A glutamine on a strand of the target, hydrogen-bonded to the backbone of the starting nanobody's CDR1, is the most distinctive residue of this site. The target is large ribosomal subunit protein bL21 from an Omnitrophica bacterium, or possibly one domain of it. All structures and binding outcomes here were predicted by computer, not measured.

Target sequence: MYVIVQSGARQYKATKGDLIDVDRLDKEVGKTVKLDKVLLSCSGKKVEIGEPFIKKAFVTCEVVSHLRGPKTVFFMYKRRKSCKTKVGSRRDFTKLKVKDITIE

Starting nanobody: EVQLQASGGGFVQPGGSLRLSCAASGSTSNIYVVGWFRQAPGKEREFVSAILLEDPDISYYADSVKGRFTISRDNSKNTVYLQMNSLRAEDTATYYCAPLGAYYSPRYDDYWGQGTQVTVSS

In silico complex, binder last:
Amino acid sequence: MYVIVQSGARQYKATKGDLIDVDRLDKEVGKTVKLDKVLLSCSGKKVEIGEPFIKKAFVTCEVVSHLRGPKTVFFMYKRRKSCKTKVGSRRDFTKLKVKDITIE
Amino acid sequence: EVQLQASGGGFVQPGGSLRLSCAASGSTSNIYVVGWFRQAPGKEREFVSAILLEDPDISYYADSVKGRFTISRDNSKNTVYLQMNSLRAEDTATYYCAPLGAYYSPRYDDYWGQGTQVTVSS
């Protein structure tokens, strides 16, 4: 059984017992986090897709660590025109241990 | 960072067909479910359809488009399509493709791009 869960602006595939690196969360190491933006669940042959989120579904995680990724450079589009802005940045991550997946 | 760009819009008569394309540039490693959305002038964005990239047979449609629209993915895994048949005047809107949850994620408007205009008029 796995789910596709959204954290921040990104999607992650999660199975019980997995370690996933999500965009930095403001939670202390050892604390529990619930990711309630579940987009899709797959259990054997049964598949459910949310509009956009499946009701009463969440992933229970434990914060394992916080990490800082390597520096990256990318372009951003401004919404009012096709202008690009070059940005150098480092992304912060939170490593989560998937403890349980609840769907009801 | 990934950018999703919708294209293929145009002017059609009622009952006509169009095929929209959604092309990804950059890494898609954190995108599993892609959706089509639309917005008519003066209205809020509306969910149209979604597809699981890993298994394109897994798809979903809003009630208003079921039986008329078909979402699919190219075998190259870089392009998602929306085949729109039996078009009606109420389908007139700007169409966008984005990761499914982006509809409720205002923090990262970068995924919306400019969209593609579909106009259905007799």
């Amino acid at each position: 059984m796995y789910v596709i869960v959204q954290s921040g602006a990104r999607q992650y595939k999660a199975t019980k017992g997995d370690l996933i690196d999500v965009d930095r969360l403001d939670k202390e190491v050892g604390k529990t986090v619930k990711l309630d933006k579940v987009l899709l669940s797959c259990s054997g042959k049964k598949v459910e897709i949310g509009e956009p989120f499946i009701k009463k579904a969440f992933v229970t995680c434990e914060v394992v660590s916080h990490l800082r990724g390597p520096k990256t450079v990318f372009f951003m589009y401004k919404r009012r025109k096709s202008c690009k802005t070059k940005v150098g940045s480092r992304r912060d991550f939170t490593k989560l241990k998937v403890k349980d997946i609840t769907i009801e | 960072e990934v950018q999703l760009q919708a294209s293929g819009g145009g002017f059609v008569q009622p009952g006509g067909s169009l095929r929209l394309s959604c092309a990804a540039s950059g890494s898609t490693s954190n995108i599993y479910v892609v959706g089509w959305f639309r917005q008519a002038p003066g209205k809020e964005r509306e969910f149209v359809s979604a597809i699981l990239l890993e298994d394109p047979d897994i798809s979903y449609y809003a009630d208003s488009v079921k039986g008329r629209f078909t979402i699919s993915r190219d075998n190259s895994k870089n392009t998602v399509y929306l085949q729109m048949n039996s078009l009606r005047a109420e389908d007139t809107a700007t169409y966008y493709c984005a990761p499914l949850g982006a509809y409720y994620s205002p923090r990262y408007d970068d995924y919306w791009g400019q969209g593609t205009q579909v106009t259905v008029s007799s």

Residues are numbered sequentially along each chain, without an antibody numbering scheme. Every edit was made in the nanobody, and each variant was compared with the parent sequence, the best design up to that point.

## Variant 1: CDR1 and CDR3

The first variant was p.Tyr32Met/p.Leu100Gln/p.Gly101Ser/p.Tyr108Phe. In CDR1, Tyr32 lay against target Ile4, Gln11, Tyr12 and Lys13, with its backbone hydrogen-bonded to Gln11. In CDR3, Leu100 touched target Leu39 and Pro52, Gly101's backbone bonded to target Gln6, and Tyr108 had no lasting contact. The predicted loss was large, and the binder could not be placed reliably. No single edit could be blamed.

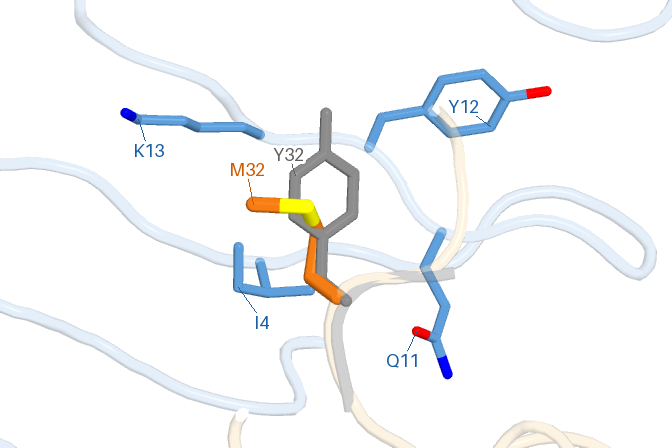
The p.Tyr32Met edit beside target Ile4, Gln11, Tyr12 and Lys13, with the old side chain gray, the new one orange and target residues blue. Each close-up shows one of several predicted models, with close polar atoms joined by dashes; the text counts only contacts that most of the models share.

## Variant 2: position 101

The edit p.Gly101Phe replaced the glycine bonded to target Gln6. Predicted affinity was far lower, with no dependable binding pose. Glycine fits tight spaces and allows unusual backbone angles, so a bulky ring may have crowded or distorted the loop.

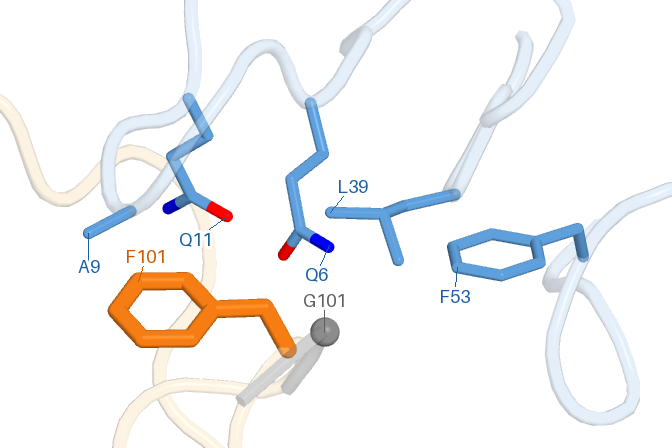
The p.Gly101Phe edit near target Gln6, Gln11 and Phe53.

## Variant 3: position 32

With p.Tyr32Leu, a branched aliphatic group replaced the ring lying across target Ile4 and Gln11 through Lys13. The modelled interface deteriorated sharply, leaving the binder's position uncertain. A flat aromatic ring probably covers this strand surface better.

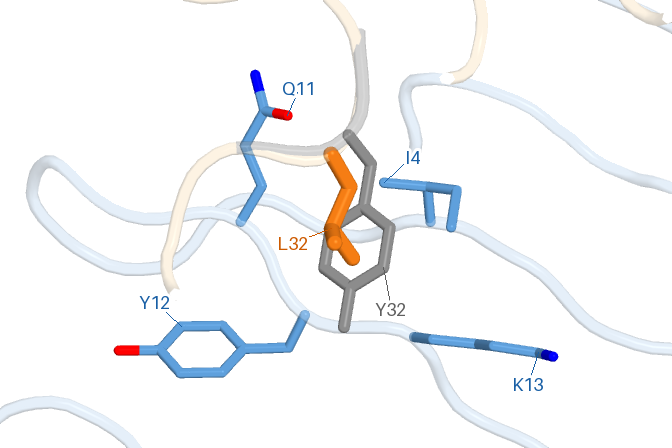
The p.Tyr32Leu edit with target Ile4, Gln11, Tyr12 and Lys13.

## Variant 4: position 30

Next came p.Asn30Arg in CDR1. Asn30 rested on target Arg10 and bonded to the backbone of target Gln11 through both its own backbone and its side chain. The result was a predicted loss. Arginine only grazed target Gln11, Tyr12 and Asp21, and the hydrogen bonds disappeared. Its length and positive charge probably suited a spot beside target Arg10 poorly.

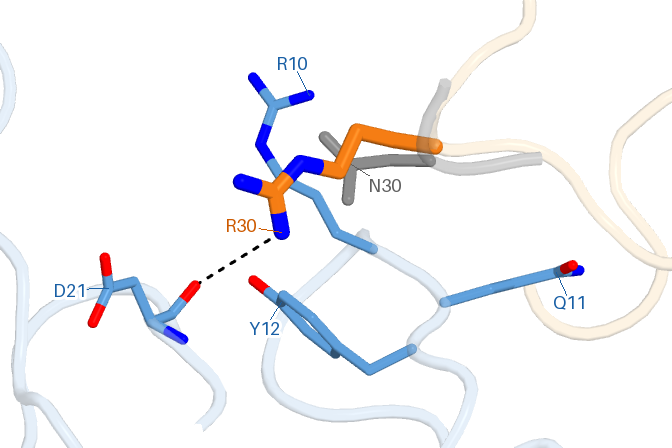
The p.Asn30Arg edit near target Arg10, Gln11, Tyr12 and Asp21.

## Variant 5: position 108

The edit p.Tyr108Arg changed a CDR3 residue with no persistent target contact. Predicted affinity fell steeply, and no trustworthy pose emerged. Contacts did not explain this, though the tyrosine may help support the loop's shape.

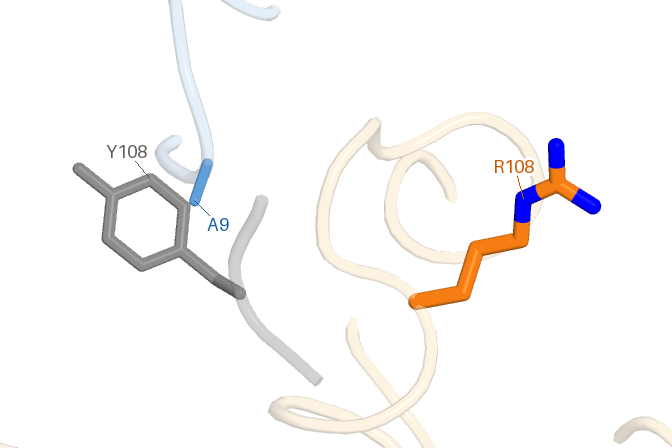
The p.Tyr108Arg edit, laid onto the parent's pose, with target Ala9.

## Variant 6: position 100

In p.Leu100Tyr, a phenol ring replaced the leucine touching target Leu39 and Pro52. The modelled interface improved, and this became the parent sequence. Tyrosine kept those contacts, reached target Ile49 and Gly50, and hydrogen-bonded to the Gly50 backbone. It probably suited this patch by pairing a hydrophobic ring with a polar tip.

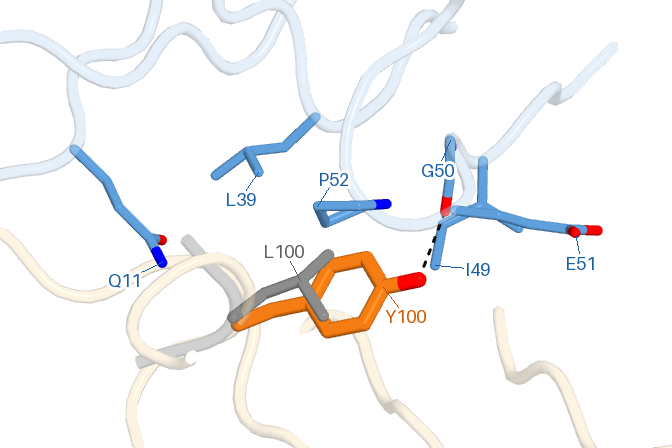
The p.Leu100Tyr edit among target Leu39, Ile49, Gly50 and Pro52.

## Variant 7: position 100

The edit p.Tyr100Trp enlarged the ring lying against target Leu39, Ile49 and Pro52 and bonded to Gly50. A large predicted loss followed, without a reliable pose. Tryptophan is wider and lacks the hydroxyl, so it may have fitted neither the space nor the hydrogen bond.

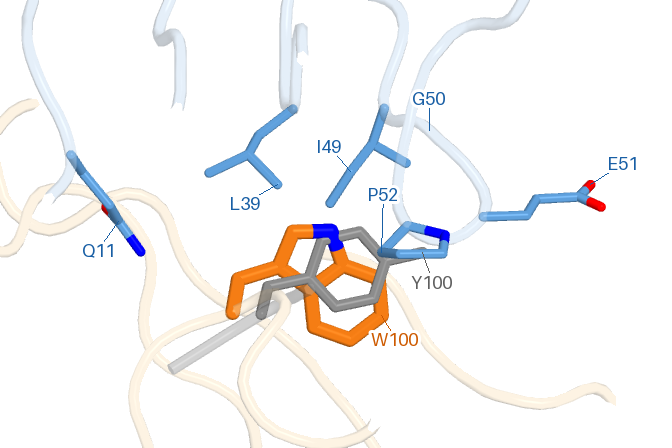
The p.Tyr100Trp edit among target Leu39, Ile49, Gly50 and Pro52.

## Variant 8: position 33

In the parent sequence, CDR1 Val33 touched target Ile4 and bonded through its backbone to target Gln11; p.Val33Ile lengthened it by a carbon. Predicted affinity was higher, and the edit was carried forward. Isoleucine kept both interactions and reached target Leu40, which valine had touched in the starting design. The extra carbon likely filled this hydrophobic patch more fully.

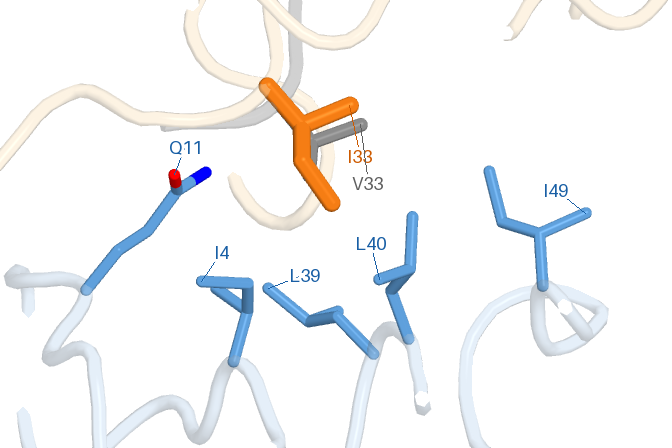
The p.Val33Ile edit near target Ile4, Gln11 and Leu40.

## Variant 9: positions 105 and 106

The pair p.Ser105Gln/p.Pro106Tyr altered CDR3, where Ser105 brushed target Gln6 and Gly8 and Pro106 had no stable contact. There was a predicted gain, and both edits entered the parent sequence. Gln105 only skimmed target Gln6, Lys37 and Phe53, while Tyr106 still made no lasting contact. These contacts offered little explanation, and neither edit could be credited alone.

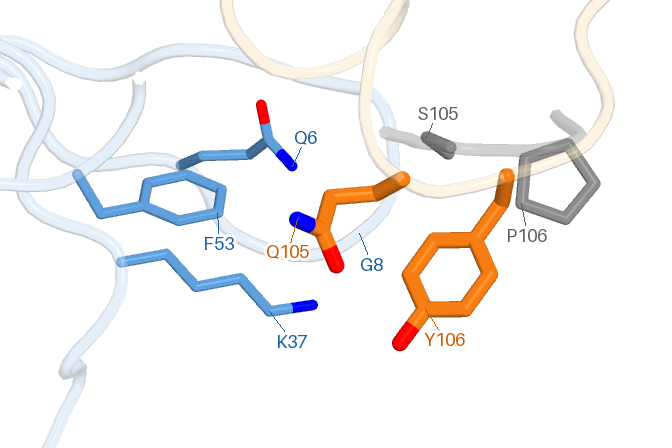
The p.Ser105Gln/p.Pro106Tyr edits with target Gln6, Gly8, Lys37 and Phe53.

## Variant 10: position 32

The edit p.Tyr32Leu was tried on the updated parent sequence, where Tyr32 still covered target Ile4, Gln11, Tyr12 and Lys13. The modelled interface deteriorated. Leucine touched the same residues and kept the backbone bond to target Gln11, and binder Tyr100 gained a backbone bond to that glutamine. The contacts therefore did not explain the loss, though leucine may cover the same neighbours less completely than a ring.

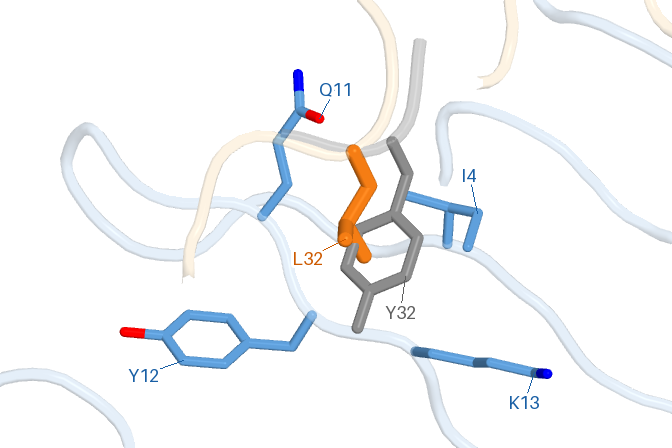
The p.Tyr32Leu edit against target Ile4, Gln11, Tyr12 and Lys13.

## Variant 11: position 54

In CDR2, p.Glu54Asp shortened the acid that formed a salt bridge with target Lys13. Predicted affinity was essentially unchanged, and the parent sequence stayed. Aspartate kept the bridge, suggesting that the flexible lysine could meet either acid.

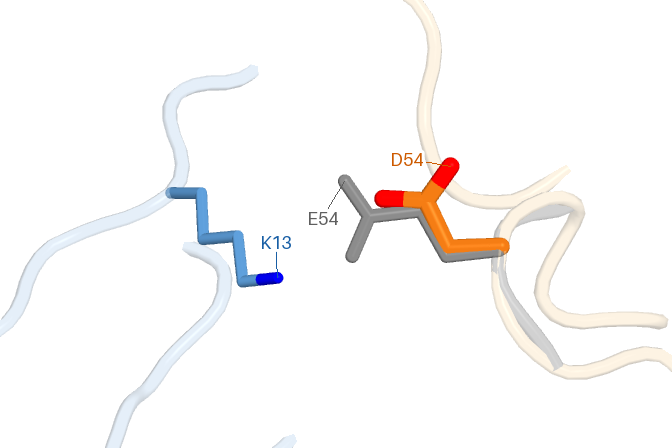
The p.Glu54Asp edit with target Lys13.

## Variant 12: position 100

With p.Tyr100Ala, a methyl group replaced the side chain that touched target Leu39, Ile49 and Pro52 and bonded to Gly50. Predicted affinity was lower. Alanine made only glancing contact with target Gln11, Leu39 and Pro52. Binder Leu52 picked up target Leu40 and binder Tyr60 picked up target Glu51, but these apparently could not make up for the missing ring and hydrogen bond.

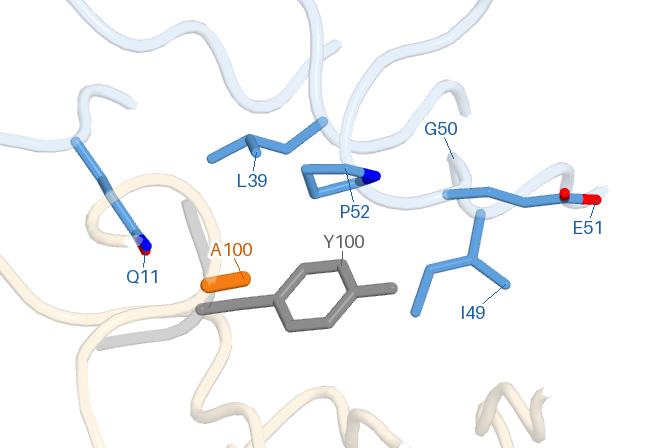
The p.Tyr100Ala edit near target Leu39, Ile49, Gly50 and Pro52.

## Variant 13: CDR3

This variant combined p.Pro99Ser/p.Tyr100Trp/p.Ala102Gly/p.Gln105Ser. Tyr100 occupied its patch beside target Gly50, while Pro99 grazed target Gln11, Ala102 target Gln6, and Gln105 target Gln6, Lys37 and Phe53. The modelled interface deteriorated severely, and no pose was convincing. Tryptophan alone had caused a large predicted loss earlier, making it a plausible cause, while the other edits' effects remained unknown.

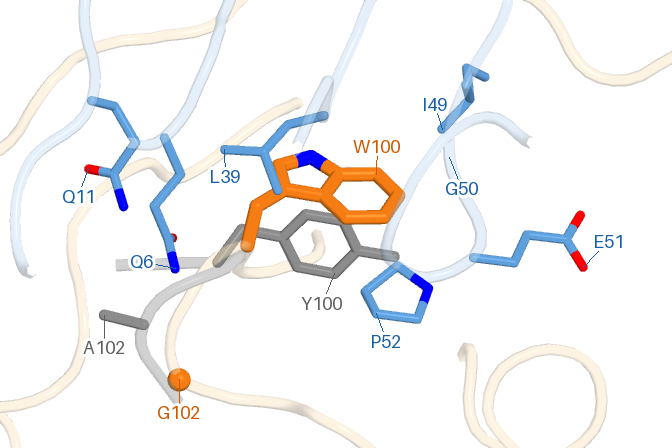
The p.Tyr100Trp/p.Ala102Gly edits near target Gln6, Leu39, Gly50 and Pro52.

## Variant 14: positions 54 and 55

The pair p.Glu54Asp/p.Asp55Asn changed the partner of target Lys13 and its CDR2 neighbour, which had no regular target contact. The modelled interface held about level, so neither edit was kept. Asp54 preserved the salt bridge and Asn55 stayed unengaged, suggesting that the charge at 55 mattered little.

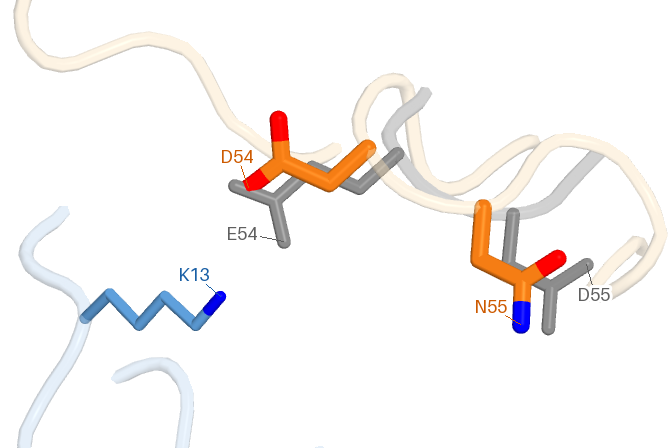
The p.Glu54Asp/p.Asp55Asn edits with target Lys13.

## Variant 15: CDR1 and CDR3

Next was p.Ile31Tyr/p.Tyr32Ile/p.Pro99Leu/p.Tyr106Leu. Ile31 and Pro99 lightly touched target Gln11, Tyr32 spanned target Ile4 and Gln11 through Lys13, and Tyr106 had no lasting contact. Predicted affinity was much lower, and the binder's placement became unreliable. Removing the ring at 32 fitted the earlier losses, although any of the other edits could have contributed.

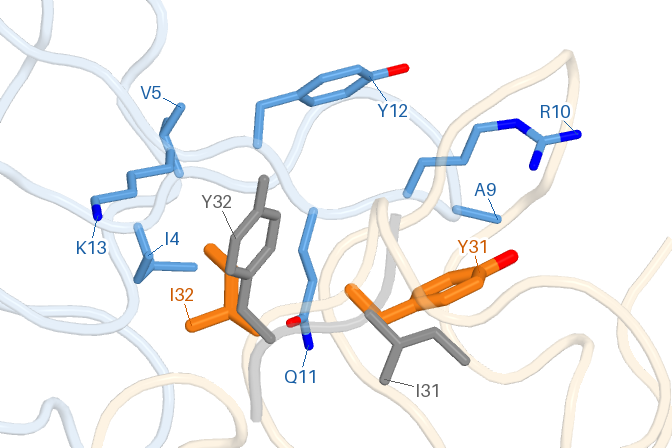
The p.Ile31Tyr/p.Tyr32Ile edits, laid onto the parent's pose, near target Ile4, Arg10, Gln11, Tyr12 and Lys13.

## Variant 16: CDR2 and CDR3

In p.Ala50Leu/p.Tyr103Arg/p.Tyr104Arg/p.Gln105Ser, the old Ala50 in CDR2 and Tyr103 in CDR3 had no stable target contacts. Tyr104 lay on target Pro52, and Gln105 skimmed target Gln6, Lys37 and Phe53. The outcome was a predicted gain, making this the parent sequence.

Leu50 now rested against target Ile49, while positions 103 to 105 made no persistent contact. The backbones of binder Tyr100 and Gly101 gained bonds to target Gln11 and Gln6, respectively, the latter restoring a bond from the starting design. Added hydrophobic contact, a better seated CDR3 or both may have helped, but no edit was isolated.

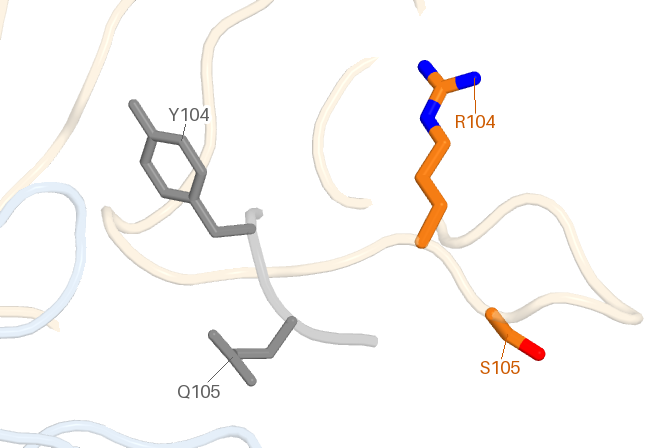
The p.Tyr104Arg/p.Gln105Ser edits, with the old binder laid onto the new pose and no target residue close enough to draw.

## Variant 17: positions 99 and 100

The pair p.Pro99Gly/p.Tyr100Thr replaced a proline that brushed target Gln11 and a tyrosine that touched target Pro52 and bonded to Gln11 and Gly50. The predicted loss was large, with no credible pose. Threonine was probably too short to reach target Gly50, and glycine may have loosened the loop, but the effects could not be separated.

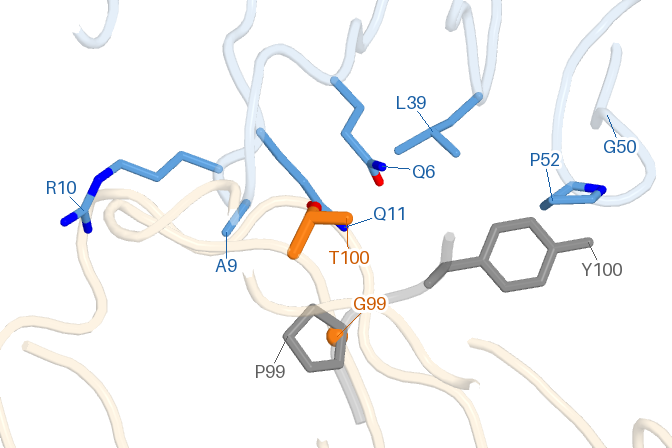
The p.Pro99Gly/p.Tyr100Thr edits, laid onto the parent's pose, near target Gln11, Gly50 and Pro52.

## The resulting design

Variant 16 was the best overall, with a confidently modelled interface and predicted affinity far higher than at the start. It carried p.Val33Ile/p.Ala50Leu/p.Leu100Tyr/p.Tyr103Arg/p.Tyr104Arg/p.Pro106Tyr, position 105 having returned to serine.

Final nanobody: EVQLQASGGGFVQPGGSLRLSCAASGSTSNIYIVGWFRQAPGKEREFVSLILLEDPDISYYADSVKGRFTISRDNSKNTVYLQMNSLRAEDTATYYCAPYGARRSYRYDDYWGQGTQVTVSS

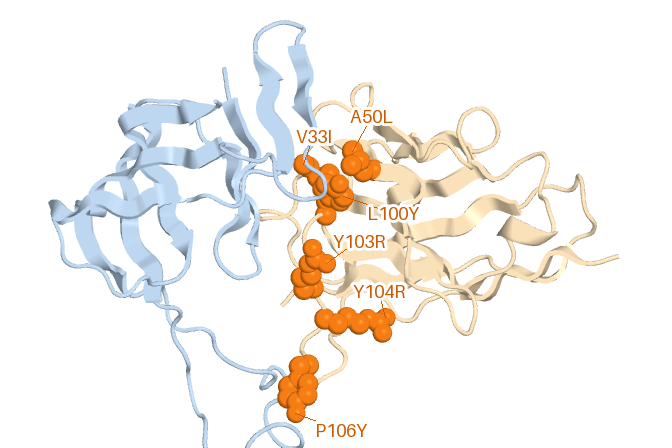
The final complex, with the target pale blue, the binder pale orange and side chains that differ from the start as orange spheres.

## What this target wants

The predictions favored a binder anchored on target Gln11 by backbone hydrogen bonds from positions 30, 32, 33 and 100. Around that anchor, they preferred asparagine at 30 beside target Arg10, tyrosine at 32 across the strand, and isoleucine at 33 against target Ile4 and Leu40. In CDR3, they favored tyrosine at 100, reaching target Gly50 and Pro52, and glycine at 101 beside target Gln6.

Either acid at 54 served for the salt bridge to target Lys13. Binder Leu50, Leu52, Ile58 and Tyr60 covered target Ile4, Val47 and Ile49, and binder Glu1 paired with target Arg10, although none was tested alone.

The predictions argued against arginine at 30, aliphatic replacements at 32, tryptophan or small side chains at 100, and a bulky ring at 101. They also disfavored arginine in place of Tyr108, so a residue without steady target contact was not necessarily free to change.